User: The target is a VRR-NUC domain-containing protein.

Target sequence: MRHLEDNLQKSIIKYWDLKYPKWKKRLACVPNGGKRNAIEAAKFKQMGVRAGFPDLILLIPNKFYPFCGIELKIKTGRQSEHQKEYQKEFESIGAKYVVVRSLDEFIKVVNDYLKYV

Starting minibinder: NFYSALFDLFEKYIEDDEQLQKMATTFMIFVFEFAKGNKDKLKELAKKLKKLTKNPKLNKFIDKLGKELIEALEKGGGPKDLKKAIEKALNR

Expert: All structures and changes in binding described here are computed, not measured.

User: The first trial puts tyrosine in place of the binder's Phe7, which rests against the target's Leu59, Pro61 and Phe67. What happens?

Expert: It ranks worse than the starting design. Tyr7 loses the target's Phe67, and binder Ile29 loses target Phe53 and Tyr86. The added hydroxyl may fit this nonpolar patch awkwardly.

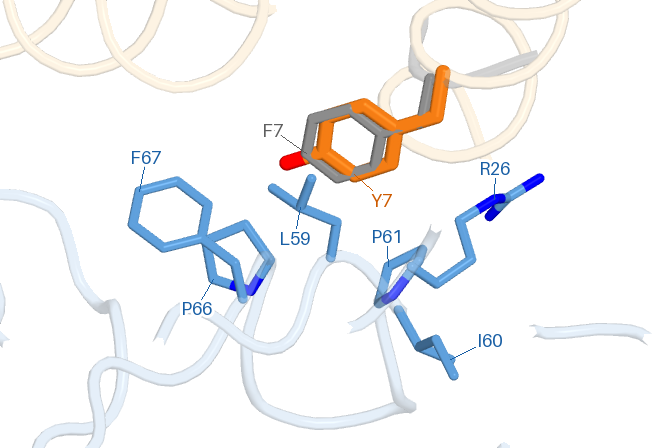
Tyrosine (orange) in place of binder Phe7 (gray), with target residues in blue, including Leu59, Pro61 and Phe67. The close-ups each come from a single predicted structure, whose polar contacts are dashed; a bond that most other predictions lack is treated as absent in the text.

User: And aspartate in place of Lys22? The lysine pairs with the target's Glu40, touches Phe44 and sits near the like-charged Lys43.

Expert: Predicted affinity is lower. Asp22 forms a salt bridge with target Lys43, which apparently cannot make up for losing Glu40 and Phe44.

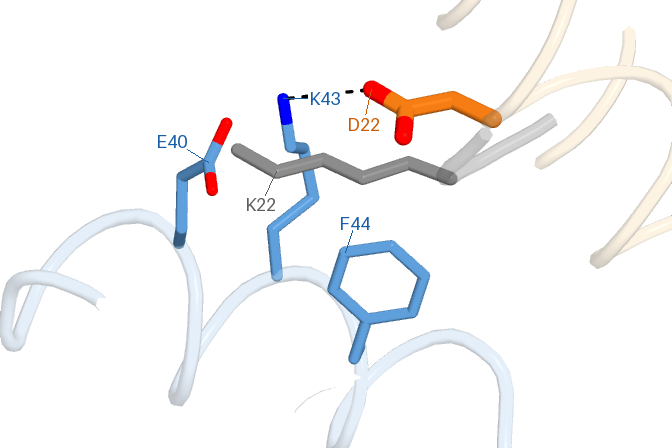
Aspartate in place of Lys22, with target Glu40, Lys43 and Phe44.

User: What about leucine in place of Val31, which touches the target's Ile93?

Expert: The modelled interface improves, and this design becomes the template for further mutations. Leu31 keeps that contact, while binder Met28 gains target Phe90. The longer side chain probably fills the hydrophobic space better.

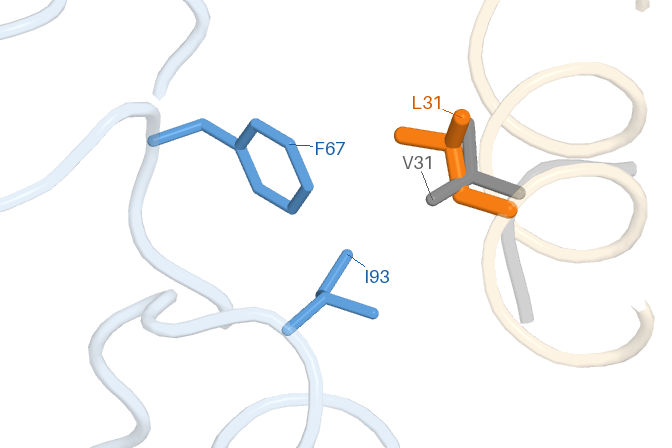
Leucine in place of Val31, with target Phe67 and Ile93.

User: Next come glutamine in place of Tyr3 and tryptophan in place of Glu11. Tyr3 lies against the target's Pro61 and Pro66; Glu11 touches its Lys25 and pairs with Arg26.

Expert: The pair ranks far worse. Gln3 keeps only target Pro66, and Trp11 leans on Arg26 without a salt bridge. Lost ring packing and lost charge pairing could both matter, but their effects cannot be separated.

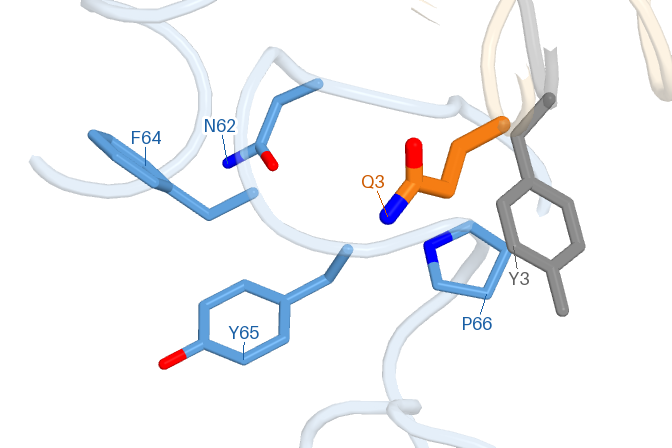
Glutamine in place of Tyr3, with the old binder laid onto the new pose, near target Phe64, Tyr65 and Pro66.

User: How does glutamate do in place of Lys22, the partner of target Glu40 and Phe44?

Expert: Binding is less likely, by the model. Glu22 pairs with target Lys43 and touches Met47, but loses both former partners. Since both acids fall short, lysine's long, positively charged side chain seems better suited here.

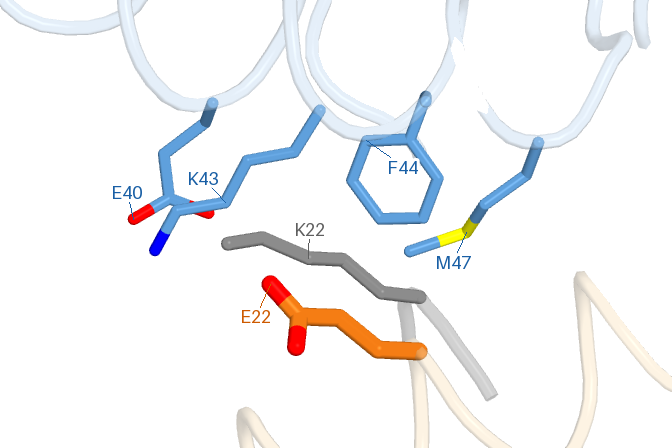
Glutamate in place of Lys22, with target Glu40, Lys43, Phe44 and Met47.

User: And proline in place of Asp17, which touches the target's Lys25 and forms a salt bridge with it?

Expert: The ranking is about the same, so the template stays. Pro17 still touches that lysine, suggesting the salt bridge is dispensable.

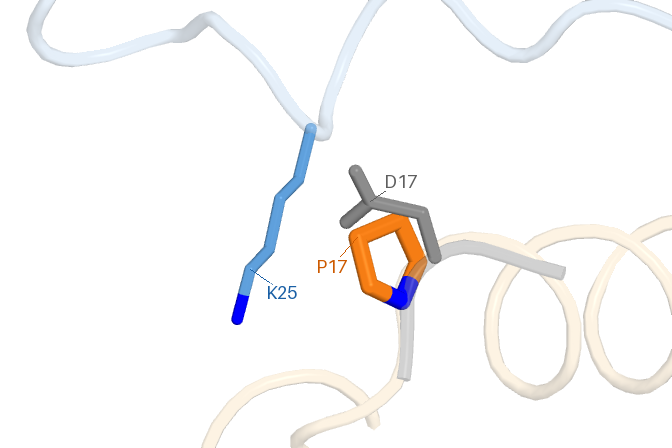
Proline in place of Asp17, with target Lys25.

User: Leu20 also rests on the target's Lys25. What does glutamate in its place do?

Expert: The modelled interface deteriorates. Glu20 pairs with target Lys25 and Arg26, but binder Phe7 loses target Phe67. Nonpolar packing may be worth more here than added charge pairs.

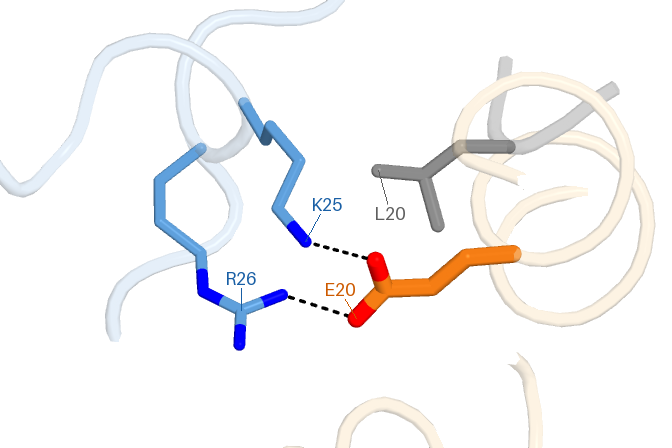
Glutamate in place of Leu20, with target Lys25 and Arg26.

User: What about valine in place of Thr26, which touches the target's Met47?

Expert: Predicted affinity is higher, and Val26 joins Leu31 in the template. It keeps target Met47, while binder Thr25 and Met28 gain target Val49 and Phe53, respectively. Exchanging a hydroxyl for a methyl likely suits these greasy surroundings.

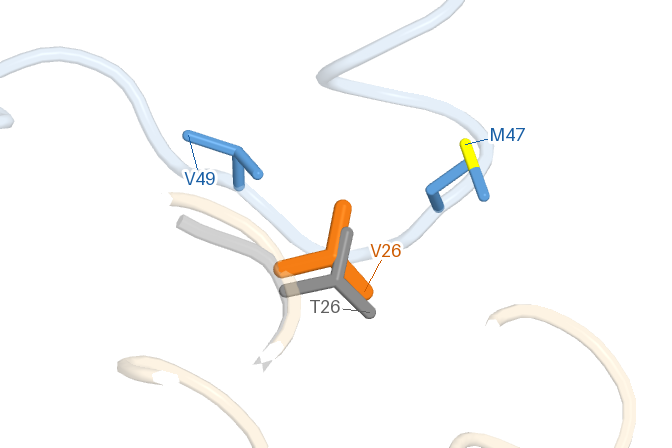
Valine in place of Thr26, with target Met47 and Val49.

User: On this template, how does tyrosine fare in place of Phe7, against target Leu59, Pro61 and Phe67?

Expert: The ranking barely moves, and phenylalanine stays. Tyr7 again loses target Phe67, but now touches Arg26 and hydrogen-bonds to the Pro66 backbone, which may offset the loss.

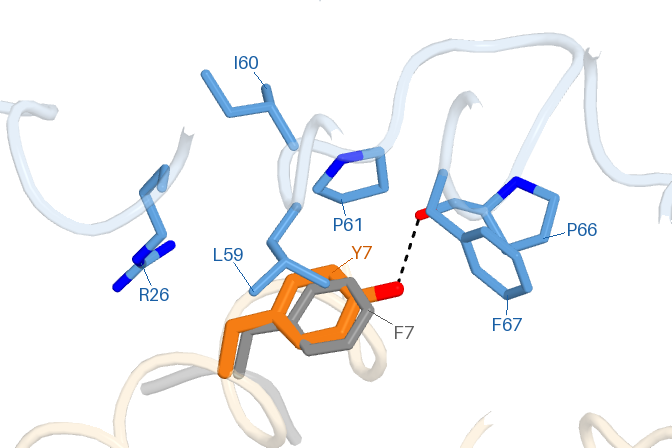
Tyrosine in place of Phe7, with target Arg26, Leu59, Pro61, Pro66 and Phe67.

User: Now take leucine in place of Phe7, on that same patch, with asparagine in place of Phe32, which contacts the target's Tyr86, Glu89, Phe90 and Ile93.

Expert: This design is far less likely to bind, by the model. Its placement is too uncertain to read contacts from. Removing both rings plausibly costs too much packing, though this trial cannot divide the blame.

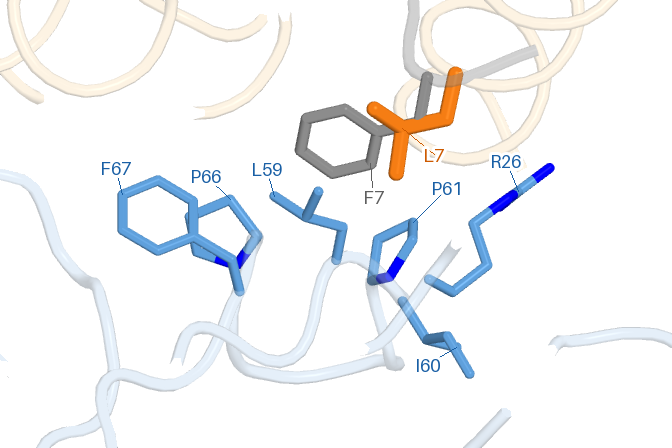
Leucine in place of Phe7, with target Leu59, Pro61 and Phe67.

User: And methionine in place of Ile14, a loop residue that only grazes the target's Lys25?

Expert: Predicted affinity is essentially unchanged, so isoleucine stays. Met14 finds no lasting partner, and binder Glu15 loses its backbone hydrogen bond to target Lys25. The position seems peripheral.

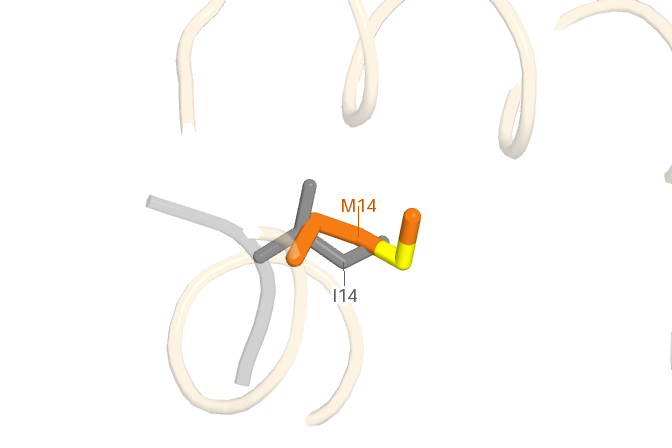
Methionine in place of Ile14, with no target residue close enough to draw.

User: What does leucine in place of Phe7 do alone, at target Leu59, Pro61 and Phe67?

Expert: It ranks worse. Of those target residues, Leu7 keeps only Pro61, probably being too small to span the patch. The milder drop suggests that Asn32 added to the earlier pair's decline.

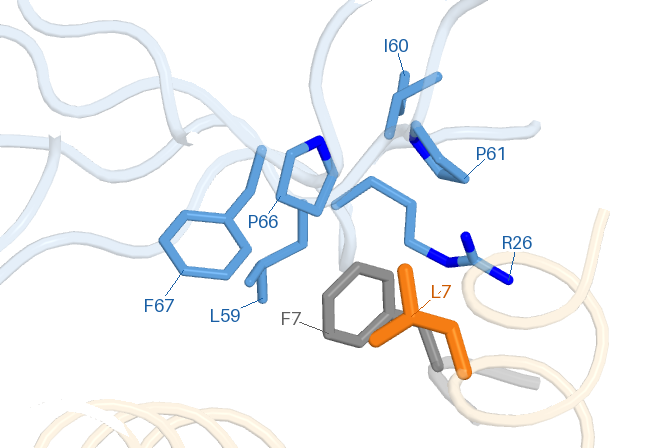
Leucine in place of Phe7, with target Leu59, Pro61 and Phe67.

User: And tryptophan in place of Phe7, facing the same residues?

Expert: The modelled interface deteriorates. Trp7 touches target Arg26, Leu59 and Phe67 but misses Pro61, so shape appears to matter as well as size.

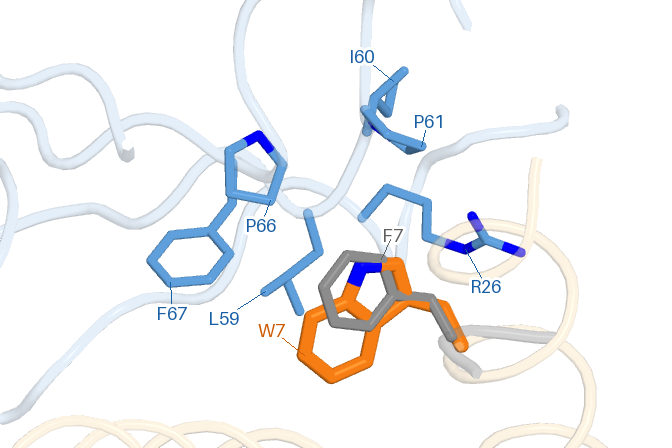
Tryptophan in place of Phe7, with target Arg26, Leu59, Pro61 and Phe67.

User: How about tyrosine in place of Phe32, whose ring meets target Tyr86, Glu89, Phe90 and Ile93?

Expert: Predicted affinity is much lower. Tyr32 keeps only target Glu89, and binder Met28 and Ile29 lose target Phe53 and Tyr86, respectively. The pocket probably cannot accommodate a hydroxyl, displacing the ring.

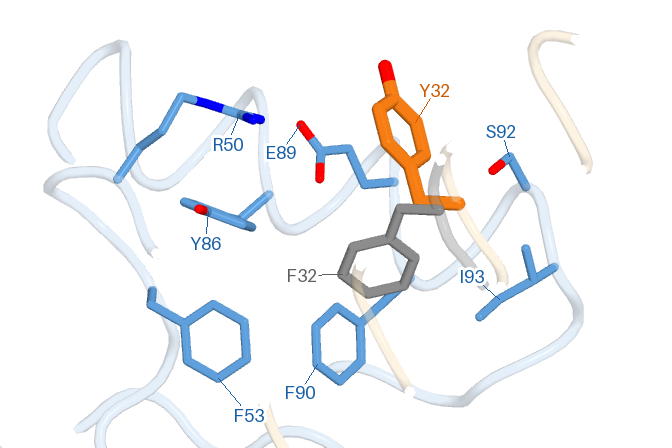
Tyrosine in place of Phe32, with target Tyr86, Glu89, Phe90 and Ile93.

User: What about arginine in place of Glu18, which has no stable contact with the target in this template?

Expert: It ranks about level, and the template is unchanged. Arg18 merely brushes target Glu40, presumably too loosely for the opposite charges to help.

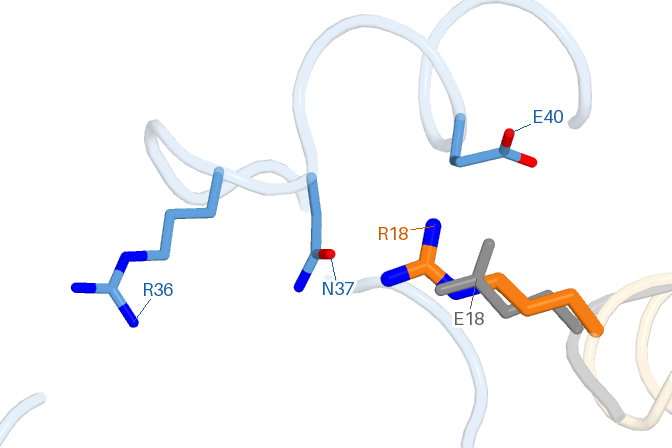
Arginine in place of Glu18, with target Arg36, Asn37 and Glu40.

User: And proline in place of Phe7, in the first helix, against target Leu59, Pro61 and Phe67?

Expert: The modelled interface deteriorates sharply. Pro7 leaves that patch and touches only target Arg26. Proline also lacks a backbone NH, so it may disturb the helix.

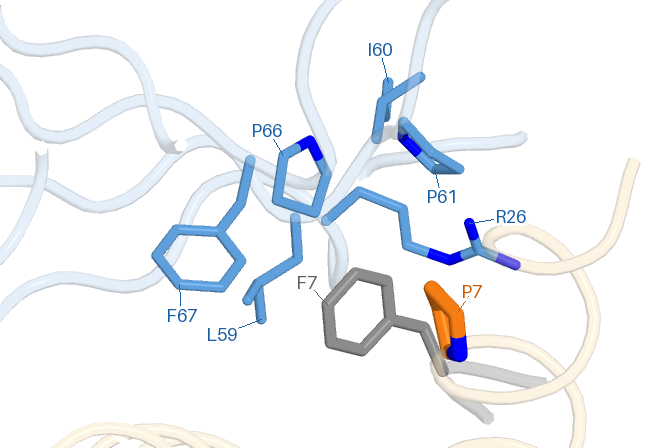
Proline in place of Phe7, with target Arg26, Leu59, Pro61 and Phe67.

User: What happens with lysine in place of Met28, which lies against the target's Phe53, Ile57 and Phe67?

Expert: Binding becomes far less likely, by the model, and no reliable pose emerges. The likely cause is the cost of burying a charge among hydrophobic residues.

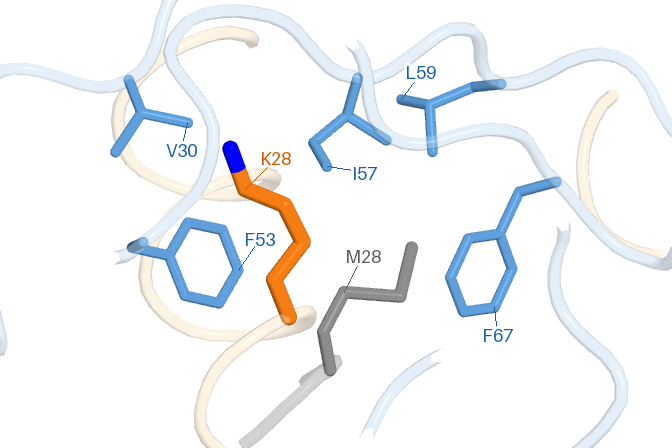
Lysine in place of Met28, with target Phe53, Ile57 and Phe67.

User: Consider phenylalanine in place of Leu20, which touches target Lys25, together with isoleucine in place of Met28, which meets target Phe53, Ile57 and Phe67.

Expert: The pair ranks better and enters the template. Phe20 lies against target Lys25 and Arg26, while Ile28 keeps Ile57 and Phe67. Binder Glu11 gains a salt bridge to target Lys25, and binder Gln21 a hydrogen bond to that lysine's backbone. The ring may cover the basic residues' carbon chains while isoleucine preserves hydrophobic packing, but neither mutation can be credited alone.

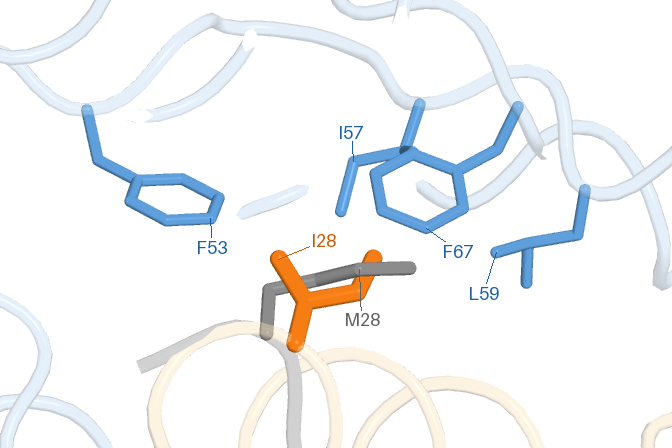
Isoleucine in place of Met28, with target Phe53, Ile57, Leu59 and Phe67.

User: Which design is best overall, and what does this target want?

Expert: The best carries Phe20, Val26, Ile28 and Leu31. It ranks far better than the start, with a confidently predicted interface.

Its sequence: NFYSALFDLFEKYIEDDEQFQKMATVFIIFLFEFAKGNKDKLKELAKKLKKLTKNPKLNKFIDKLGKELIEALEKGGGPKDLKKAIEKALNR

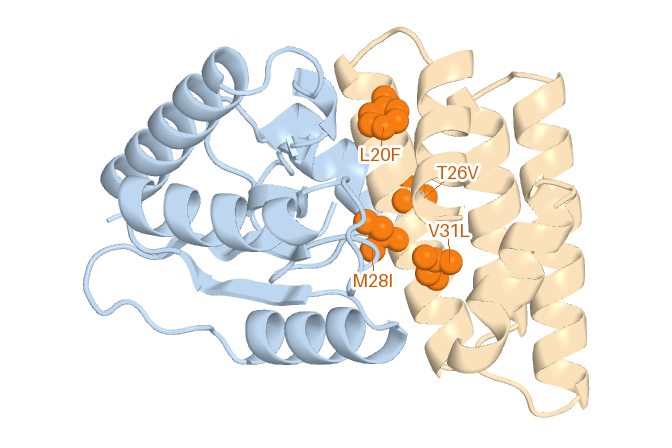
The whole final complex, with the target pale blue, the binder pale orange and side chains that differ from the start as orange spheres.

The predictions favor a hydrophobic face anchored by binder Phe7, on target Leu59, Pro61 and Phe67, and binder Phe32, on target Tyr86, Phe90 and Ile93. Between them, they prefer nonpolar side chains: Val26 on target Met47, Ile28 on target Ile57 and Phe67, and Leu31 on target Ile93.

At the edge, the best design meets target Lys25 and Arg26 with Phe20 and the acidic Asp8, Glu11 and Asp17, and keeps Lys22 against target Phe44. Binder positions 14, 17 and 18 tolerate the mutations tried.

The predictions argue against acids at binder positions 20 and 22, lysine at 28, tyrosine at 32, and a smaller or bulkier side chain at 7, where even tyrosine at best ties. In these models, a new salt bridge does not repay lost packing.